The target is the [ribosomal protein bS18]-alanine N-acetyltransferase of Vagococcus.

Target sequence: MIKHKEEYGKEELAQRLWQISQASFDYGSPWNVDQFLADINNPVSHYVLVEKVEKVIGYVVFHQVLDEAEVINIAVLPEFKGKKVAQELLEYGLKEIGENVQQVFLEVRETNDSAKGLYLKVGFEEIGRRKAYYHHPEEDGLVMRWQTN

Starting antibody Fv, with each chain numbered sequentially: VH: EVQLQESGPSLVKPSQTLSLTCSVTGDSITDDFWSWIRKFPGNKLEYMGYISMEGRTEYHPSLKSRISITRDTSKNQHYLQLSSVTTEDTATYYCANDLVYYWGEGTLVTVSA VL: DIVLTQSPATLSVTPGDSVSLSCRASQSIDEDLHWYQQKSHESPRLLIKYASILESGIPSRFSGSGSGTDFTLSINSVETEDFGMYFCQQDYTDLDTFGGGTKLEIK

Here is the predicted structure of the unmutated complex.
């Protein structure tokens, strides 16, 4: 079931999103719990969440600035990773944010073929590269863009 | 506990539309991805397509012109329609919840003149 | 479509034997391969998810291994309740595909 951040206690949600992020990324969560909490309180942040049996299992975070937005963070618990949940999050989130923005951007590790495949399927296109954008290990980032019709 | 039950006619004539219902109890159909899978004589399995938590559908390319998966969230049911059936559509039809890999009991549908 | 090729098609064994069933993918699917058992007149039952993770309630004589294109389901000391059909499934792509199955039968 699709949910939004306003349906949860902020501190409880921050802890849960950190748990999902920690389990989902090879090198652990990019944000700690306090960073999630601060971002939940940020008025530019838009959260879309998937809940299964009263537990959040995946999320996506957008930041909107003017008529553009960026996908800041997306994660799904490993036991639900069949790409369907992440696709649902992105398509729902893009539909919602697309009412207010003309373009959405993201960055992805150049070697992350699974995520690139997903982003291409939902309508993102590769538009550039940022040298040595990622660390631990160091790697270029690909810049991708989605446009409203 | 989640329970899935397929229902519908067991016999359909060629060129007609096959219509099946999946009744879900123990979970909301907005909490998972709900698929239809069929098992042909000879044990071949085919993933026909799914309906998402928000009602988006994806269909197997070979069926895309003939298949429709819909739902009624108030009844907690989802539906399969397969138009223009032939004897090659004879199979056991299953509904499943994809996030937890659980299948219904299945229902045999025979397409025969 | 990603093609899953299961071998052998039929495997005849005596209870107590240990066996291995093969599933090969036409392209890399990472670890996104799942194993099911289906007995006569029953629904498929999940045994192994993500190549190697044993589903809760499944006996420890079942195990899975592999990644990429080559996957194996192993049954250590087959019991009489283990006879039936075994299918692999991939969900690496949005639309799943299944192997043709292996029939495990009593010799």

Every structure and binding outcome here comes from prediction, and none has been measured.

## Variant 1: light 94

The change is light aspartate 94 to serine, in CDR-L3. The aspartate rests against target Lys121 and forms a salt bridge with it. The substitution is predicted to improve binding, and this variant becomes the incumbent.

Ser94 hydrogen-bonds to Lys121, while its backbone makes a new hydrogen bond to target Lys84. A small polar residue may let the loop settle closer to these helical lysines, repaying the loss of a charge pair.

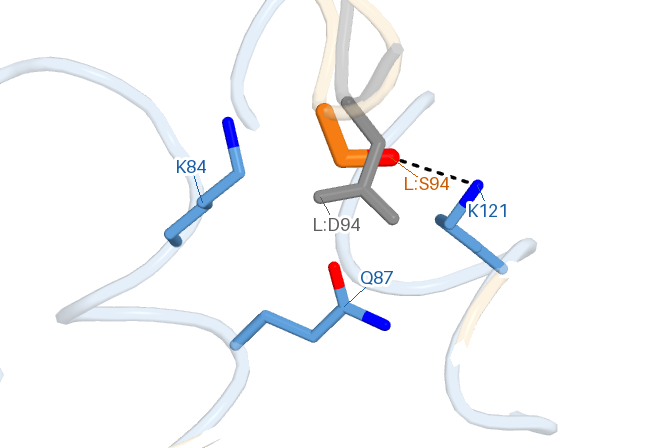
Light aspartate 94 to serine beside target Lys84, Gln87 and Lys121, with the old side chain gray, the new one orange and the target blue. Dashes in these pictures mark polar contacts in a single prediction; the description keeps to bonds found in a majority of the models.

## Variant 2: heavy 33 and 56

Heavy phenylalanine 33 to leucine is combined with heavy arginine 56 to lysine. Phe33, in CDR-H1, lies on target Lys84, Val85 and Glu88. Arg56, in CDR-H2, lies along target Gln87 and Glu91 and pairs with Glu88. Together the changes are predicted to impair binding severely.

No reliable bound arrangement emerges, so new contacts cannot be read. Both residues engage the same helix, and this variant cannot apportion the loss between them.

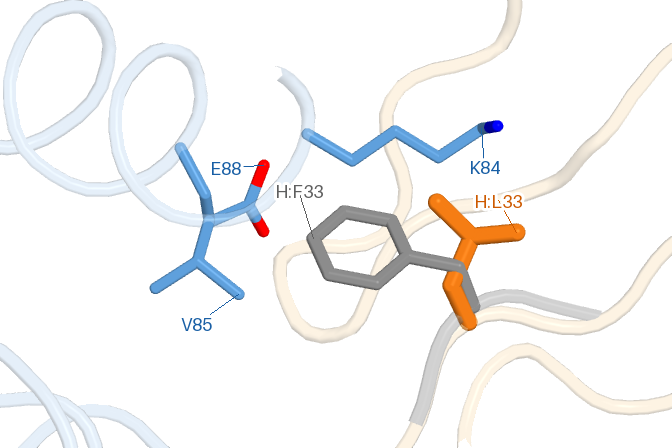
Heavy phenylalanine 33 to leucine, overlaid on the incumbent's pose, with target Lys84, Val85 and Glu88.

## Variant 3: light 50

Light tyrosine 50 to leucine alters CDR-L2, where the tyrosine touches Glu79 and Lys81 in a target loop and hydrogen-bonds to the Glu79 backbone. Predicted binding is essentially unchanged, and the incumbent stays.

Leu50 touches only Lys81, but light Asp32 gains a salt bridge to that lysine. The new pairing may offset what the tyrosine supplied.

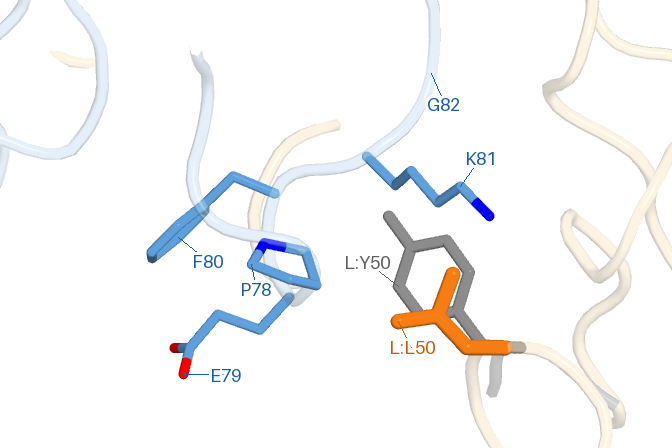
Light tyrosine 50 to leucine beside target residues Pro78 to Gly82.

## Variant 4: heavy 58

In CDR-H2, heavy glutamate 58 to glutamine replaces a residue that forms a salt bridge with target Lys121. This change is predicted to impair binding.

Gln58 still hydrogen-bonds to the lysine, while heavy Arg56 loses touch with target Gln87. Since the amide is close to the acid in shape, the missing charge is the likely cause. Lys121 seems to want an acidic partner here, though not at light 94.

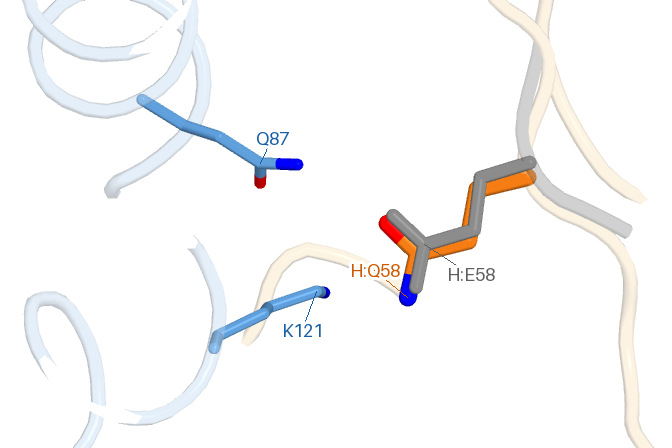
Heavy glutamate 58 to glutamine, with target Gln87 and Lys121.

## Variant 5: heavy 33

Heavy phenylalanine 33 to tyrosine adds a hydroxyl to the ring that covers target Lys84, Val85 and Glu88. The predicted result is a large impairment of binding.

Tyr33 keeps that packing and hydrogen-bonds to Glu88 and the Lys84 backbone. However, Glu88 loses its salt bridge with heavy Arg56, which pairs with target Glu91 instead, and its hydrogen bond with the heavy Met53 backbone. The hydroxyl appears to disrupt a network worth more than the bonds it adds.

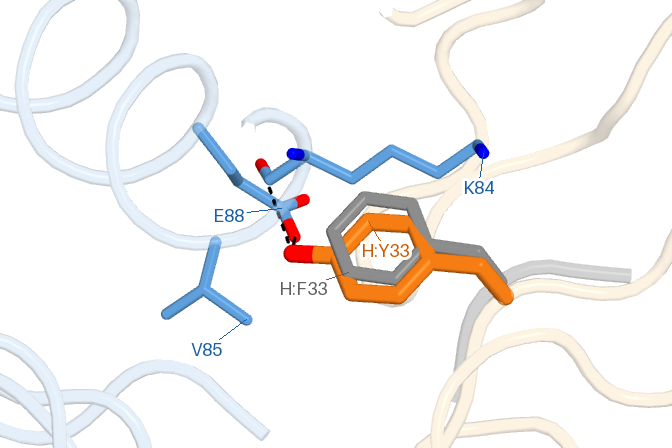
Heavy phenylalanine 33 to tyrosine against target Lys84, Val85 and Glu88.

## Variant 6: light 30 and 94

This variant joins light aspartate 30 to glycine with light serine 94 to aspartate. Asp30, in CDR-L1, has no lasting contact with the target, whereas Ser94 bonds to Lys84 and Lys121. The pair is predicted to impair binding.

Gly30 also stays clear of the target. Asp94 restores the Lys121 salt bridge but lacks the backbone bond to Lys84, and heavy Asp98 no longer packs against that lysine. Undoing the change from variant 1 plausibly explains the loss, although the glycine may contribute.

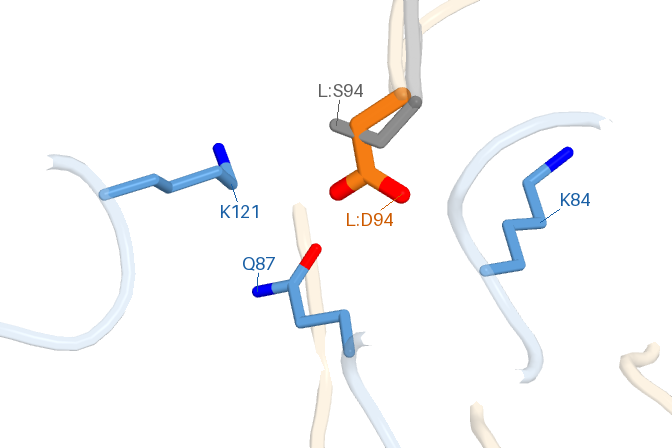
Light serine 94 to aspartate near target Lys84, Gln87 and Lys121.

## Variant 7: heavy 33

Heavy phenylalanine 33 to tryptophan enlarges the aromatic group over target Lys84, Val85 and Glu88. Binding is predicted to stay about level, so the phenylalanine is retained.

Trp33 lies on Lys84 and Gln87 and hydrogen-bonds to Glu88. Heavy Ser52 loses its bond to Glu88, heavy Tyr50 leaves Lys84, and heavy Arg56 leaves Gln87. In exchange, heavy Met53 touches Glu88, light Tyr50 bonds to the target Gly82 backbone, and Arg56 adds a bridge to Glu91. Unlike tyrosine, tryptophan leaves Arg56 paired with Glu88, which may be why it is tolerated.

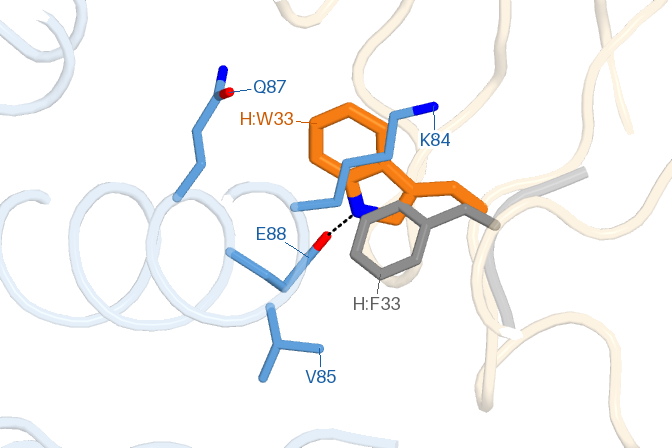
Heavy phenylalanine 33 to tryptophan, with target Lys84, Val85, Gln87 and Glu88.

## Variant 8: heavy 31 and 50

Heavy aspartate 31 to tyrosine accompanies heavy tyrosine 50 to phenylalanine. Asp31, in CDR-H1, hydrogen-bonds to the backbone of target Met1 and, through its own backbone, to target Lys52. Tyr50, in CDR-H2, leans on target Lys84. The combination is predicted to impair binding greatly.

Phe50 preserves the Lys84 contact, while Tyr31 merely rests on Met1. The lost hydrogen bonds to the target's strands make position 31 the likelier cause, but neither change is isolated.

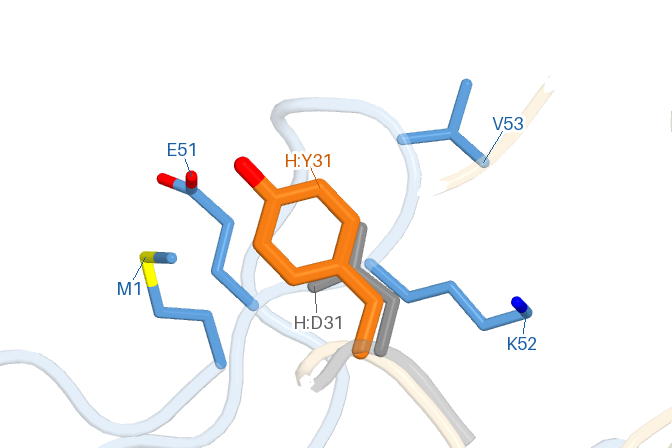
Heavy aspartate 31 to tyrosine beside target Met1, Glu51, Lys52 and Val53.

## Variant 9: heavy 53 and 54

The changes are heavy methionine 53 to leucine and heavy glutamate 54 to serine, both in CDR-H2. Met53 touches target Val50, Glu54 touches target Ile2 and Tyr92, and both backbones hydrogen-bond to target Glu88. Little difference in binding is predicted, and neither change is kept.

Leu53 rests on Met1 and Glu88, giving up Val50 and the backbone bond. Ser54 leaves Ile2 but otherwise keeps the glutamate's contacts and adds a side-chain hydrogen bond to Glu88. A gain and a loss may cancel, or both changes may be neutral.

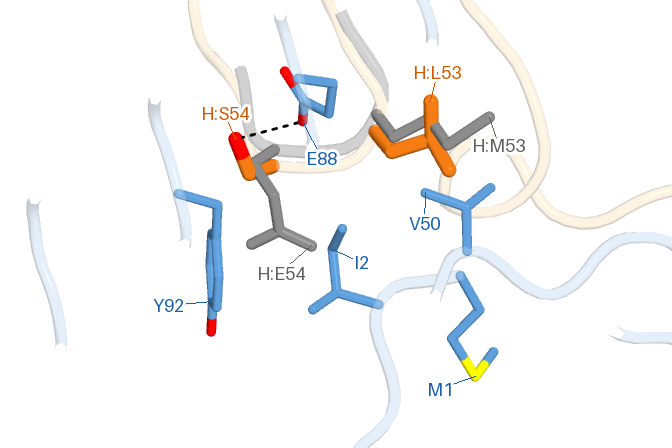
Heavy methionine 53 to leucine and glutamate 54 to serine, with target Met1, Ile2, Val50, Glu88 and Tyr92.

## Variant 10: heavy 56

Heavy arginine 56 to lysine, on its own, keeps the positive charge of a residue that spans target Gln87 and Glu91 and bridges to Glu88. It is predicted to impair binding sharply.

Lys56 forms a salt bridge with Glu91 but loses Glu88 and the packing along the helix. Arginine's broad, flat guanidinium can probably combine packing and pairing in a way that lysine's compact amine cannot. This change alone could account for much of the loss in variant 2.

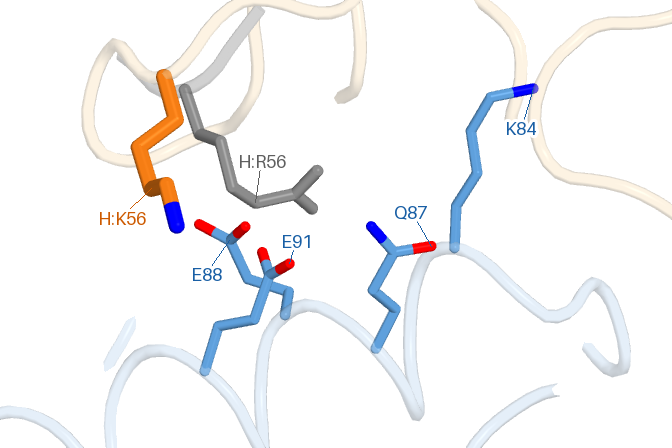
Heavy arginine 56 to lysine facing target Lys84, Gln87, Glu88 and Glu91.

## Variant 11: heavy 54

Heavy glutamate 54 to arginine reverses the charge of the residue that touches target Ile2 and Tyr92 and whose backbone bonds to Glu88. A marked impairment of binding is predicted.

Arg54 keeps the backbone bond and lies on Glu88 and Tyr92, yet forms no salt bridge. Elsewhere, heavy Asp31 loses its bond to Lys52, heavy Arg56 leaves Gln87 and gains a bridge to Glu91, and heavy Asp98 shifts its packing from Lys84 to Lys81. The bulky cation may unsettle the wider interface without finding a charged partner.

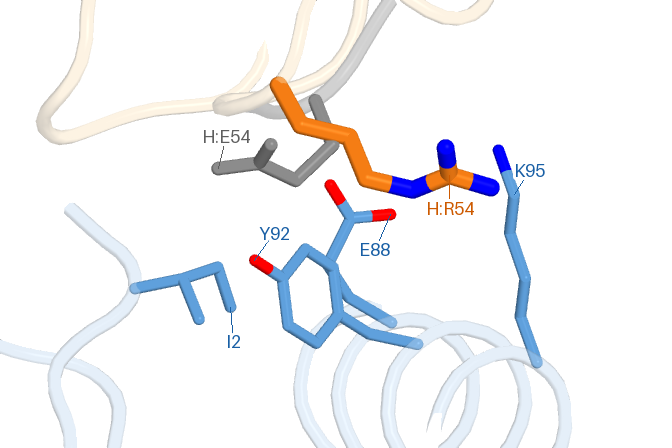
Heavy glutamate 54 to arginine among target Ile2, Glu88, Tyr92 and Lys95.

## Variant 12: heavy 56 and light 94

Heavy arginine 56 to lysine is paired with light serine 94 to arginine. Arg56 contacts target Gln87, Glu88 and Glu91, and Ser94 bonds to target Lys84 and Lys121. This variant is predicted to impair binding substantially.

The binder shifts on the target, and Lys56 again pairs only with Glu91. Arg94 keeps the backbone bond to Lys84 and bonds to Gln87, but brings positive charge against Lys121. Salt bridges from heavy Glu58 to Lys121 and from light Asp96 to Lys84 disappear. Repulsion is plausible, though Lys56 is costly by itself and the share due to Arg94 is unknown.

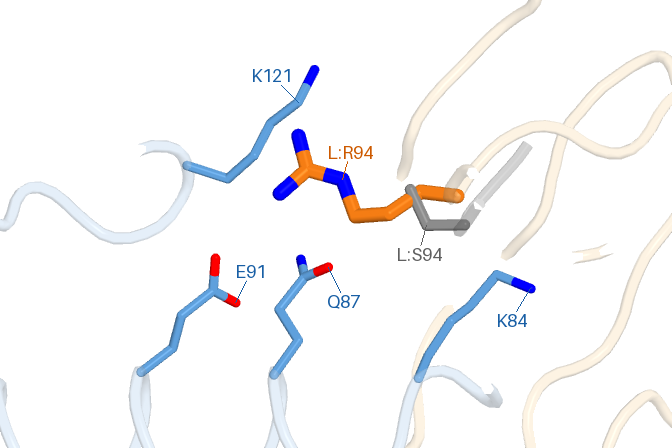
Light serine 94 to arginine, with target Lys84, Gln87, Glu91 and Lys121.

## Variant 13: heavy 33 and 56

Heavy phenylalanine 33 to tyrosine now joins heavy arginine 56 to lysine. The original residues both meet target Glu88, with Phe33 also covering Lys84 and Val85, and Arg56 reaching Gln87 and Glu91. Again the changes are predicted to impair binding severely.

Tyr33 bonds to Glu88 and the Lys84 backbone, Lys56 pairs with Glu91, and the negative charge of heavy Glu54 now sits close to Glu88. The tyrosine's hydrogen bond apparently cannot replace the arginine's countercharge.

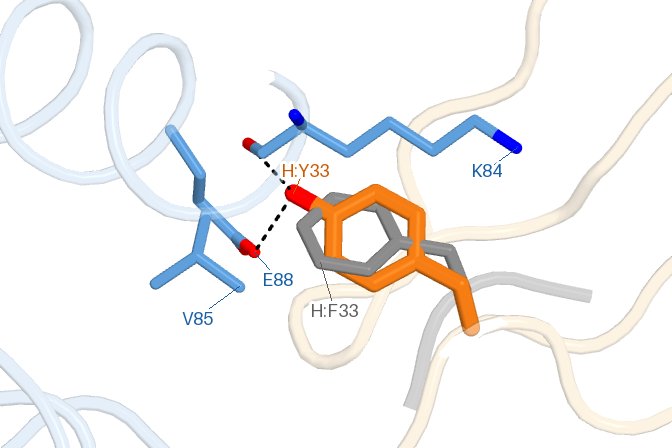
Heavy phenylalanine 33 to tyrosine beside target Lys84, Val85 and Glu88.

## Variant 14: heavy 31

Heavy aspartate 31 to leucine puts a hydrocarbon side chain of similar size in place of the residue bonded to target Met1 and Lys52. The change is predicted to impair binding greatly.

The complex has no dependable predicted arrangement, so the cause cannot be seen directly. Leucine cannot accept a hydrogen bond from the Met1 backbone through its side chain. Together with variant 8, this suggests a need for a short polar residue.

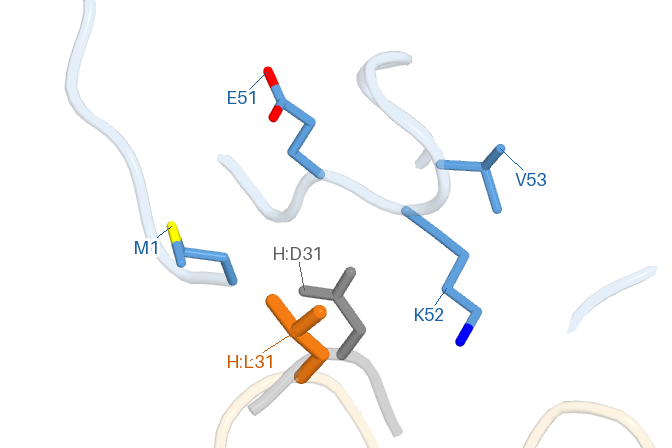
Heavy aspartate 31 to leucine near target Met1, Glu51, Lys52 and Val53.

## Variant 15: heavy 54 and 101

Heavy glutamate 54 to serine comes with heavy tyrosine 101 to proline. Glu54 touches target Ile2 and Tyr92 and bonds to Glu88 through its backbone, while Tyr101, in CDR-H3, has no persistent target contact. The pair is predicted to improve binding, and both changes enter the new incumbent.

Ser54 holds Glu88 through backbone and side chain and still touches Tyr92. Pro101 stays off the target, and heavy Leu99 loses contact with Val85. Replacing an acid beside Glu88 with a hydrogen-bond donor may help, as may stiffening CDR-H3. Neither can take sole credit, particularly since Ser54 brings no net gain in variant 9.

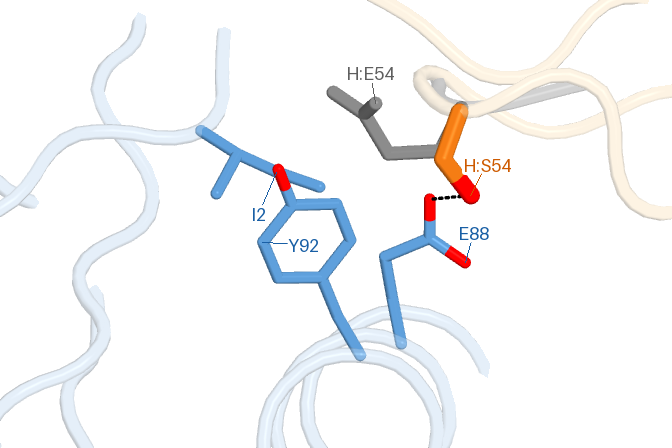
Heavy glutamate 54 to serine, with target Ile2, Glu88 and Tyr92.

## Variant 16: heavy 33

Heavy phenylalanine 33 to leucine, now alone, removes the ring lying across target Lys84, Val85 and Glu88. Relative to the new incumbent, it is predicted to impair binding.

Leu33 reaches only Lys84, and a new salt bridge from heavy Arg56 to Glu91 does not compensate. The smaller side chain probably covers too little of the helix.

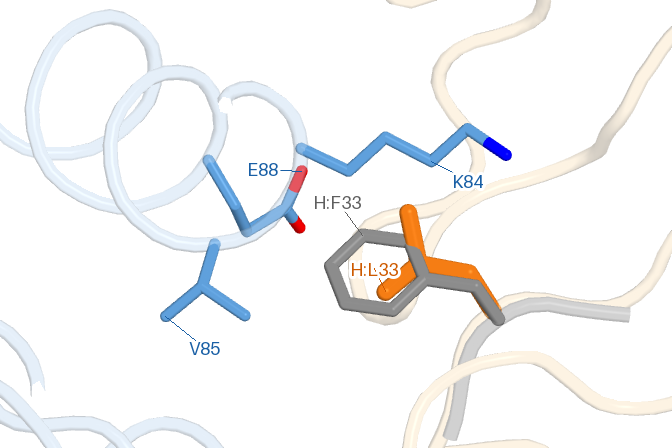
Heavy phenylalanine 33 to leucine against target Lys84, Val85 and Glu88.

## What the target asks of a binder

The best design is variant 15, carrying light aspartate 94 to serine, heavy glutamate 54 to serine and heavy tyrosine 101 to proline. It is predicted to bind far better than the starting antibody, and its interface is modelled with confidence.

Final sequence: VH: EVQLQESGPSLVKPSQTLSLTCSVTGDSITDDFWSWIRKFPGNKLEYMGYISMSGRTEYHPSLKSRISITRDTSKNQHYLQLSSVTTEDTATYYCANDLVPYWGEGTLVTVSA VL: DIVLTQSPATLSVTPGDSVSLSCRASQSIDEDLHWYQQKSHESPRLLIKYASILESGIPSRFSGSGSGTDFTLSINSVETEDFGMYFCQQDYTSLDTFGGGTKLEIK

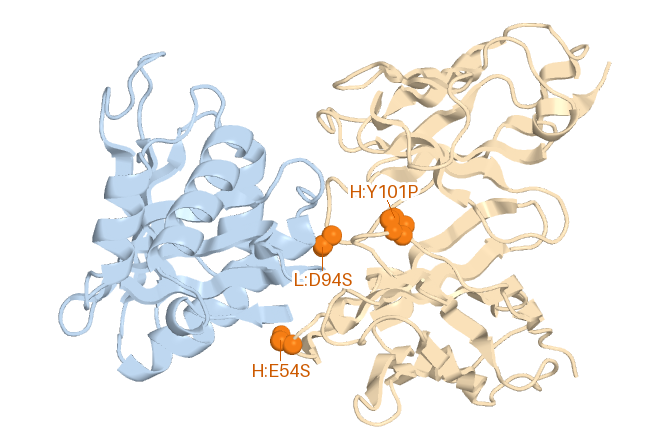
The final complex, with the target pale blue, the binder pale orange and side chains that differ from the start as orange spheres.

The predictions favor a binder centered on the helix bearing target Lys84 and Glu88. Heavy 33 needs an aromatic cover, with phenylalanine and tryptophan about equal. Heavy 56 needs arginine paired with Glu88, which heavy Ser52 and the backbones of heavy 53 and 54 also hold. Serine suits heavy 54, at least alongside Pro101. Lys84 is met by heavy Asp98 and light Asp96, although their individual worth is untested.

On the flanks, the predictions favor glutamate at heavy 58 and serine at light 94 for target Lys121, and aspartate at heavy 31 for Met1 and Lys52. Light 50 accepts either tyrosine or leucine.

They disfavor tyrosine or leucine at heavy 33, lysine at heavy 56, arginine at heavy 54, a hydrophobic residue at heavy 31 and loss of the charge at heavy 58. Above all, they favor keeping the network around Glu88 intact, since a new hydrogen bond or a bridge to Glu91 does not make up for breaking it.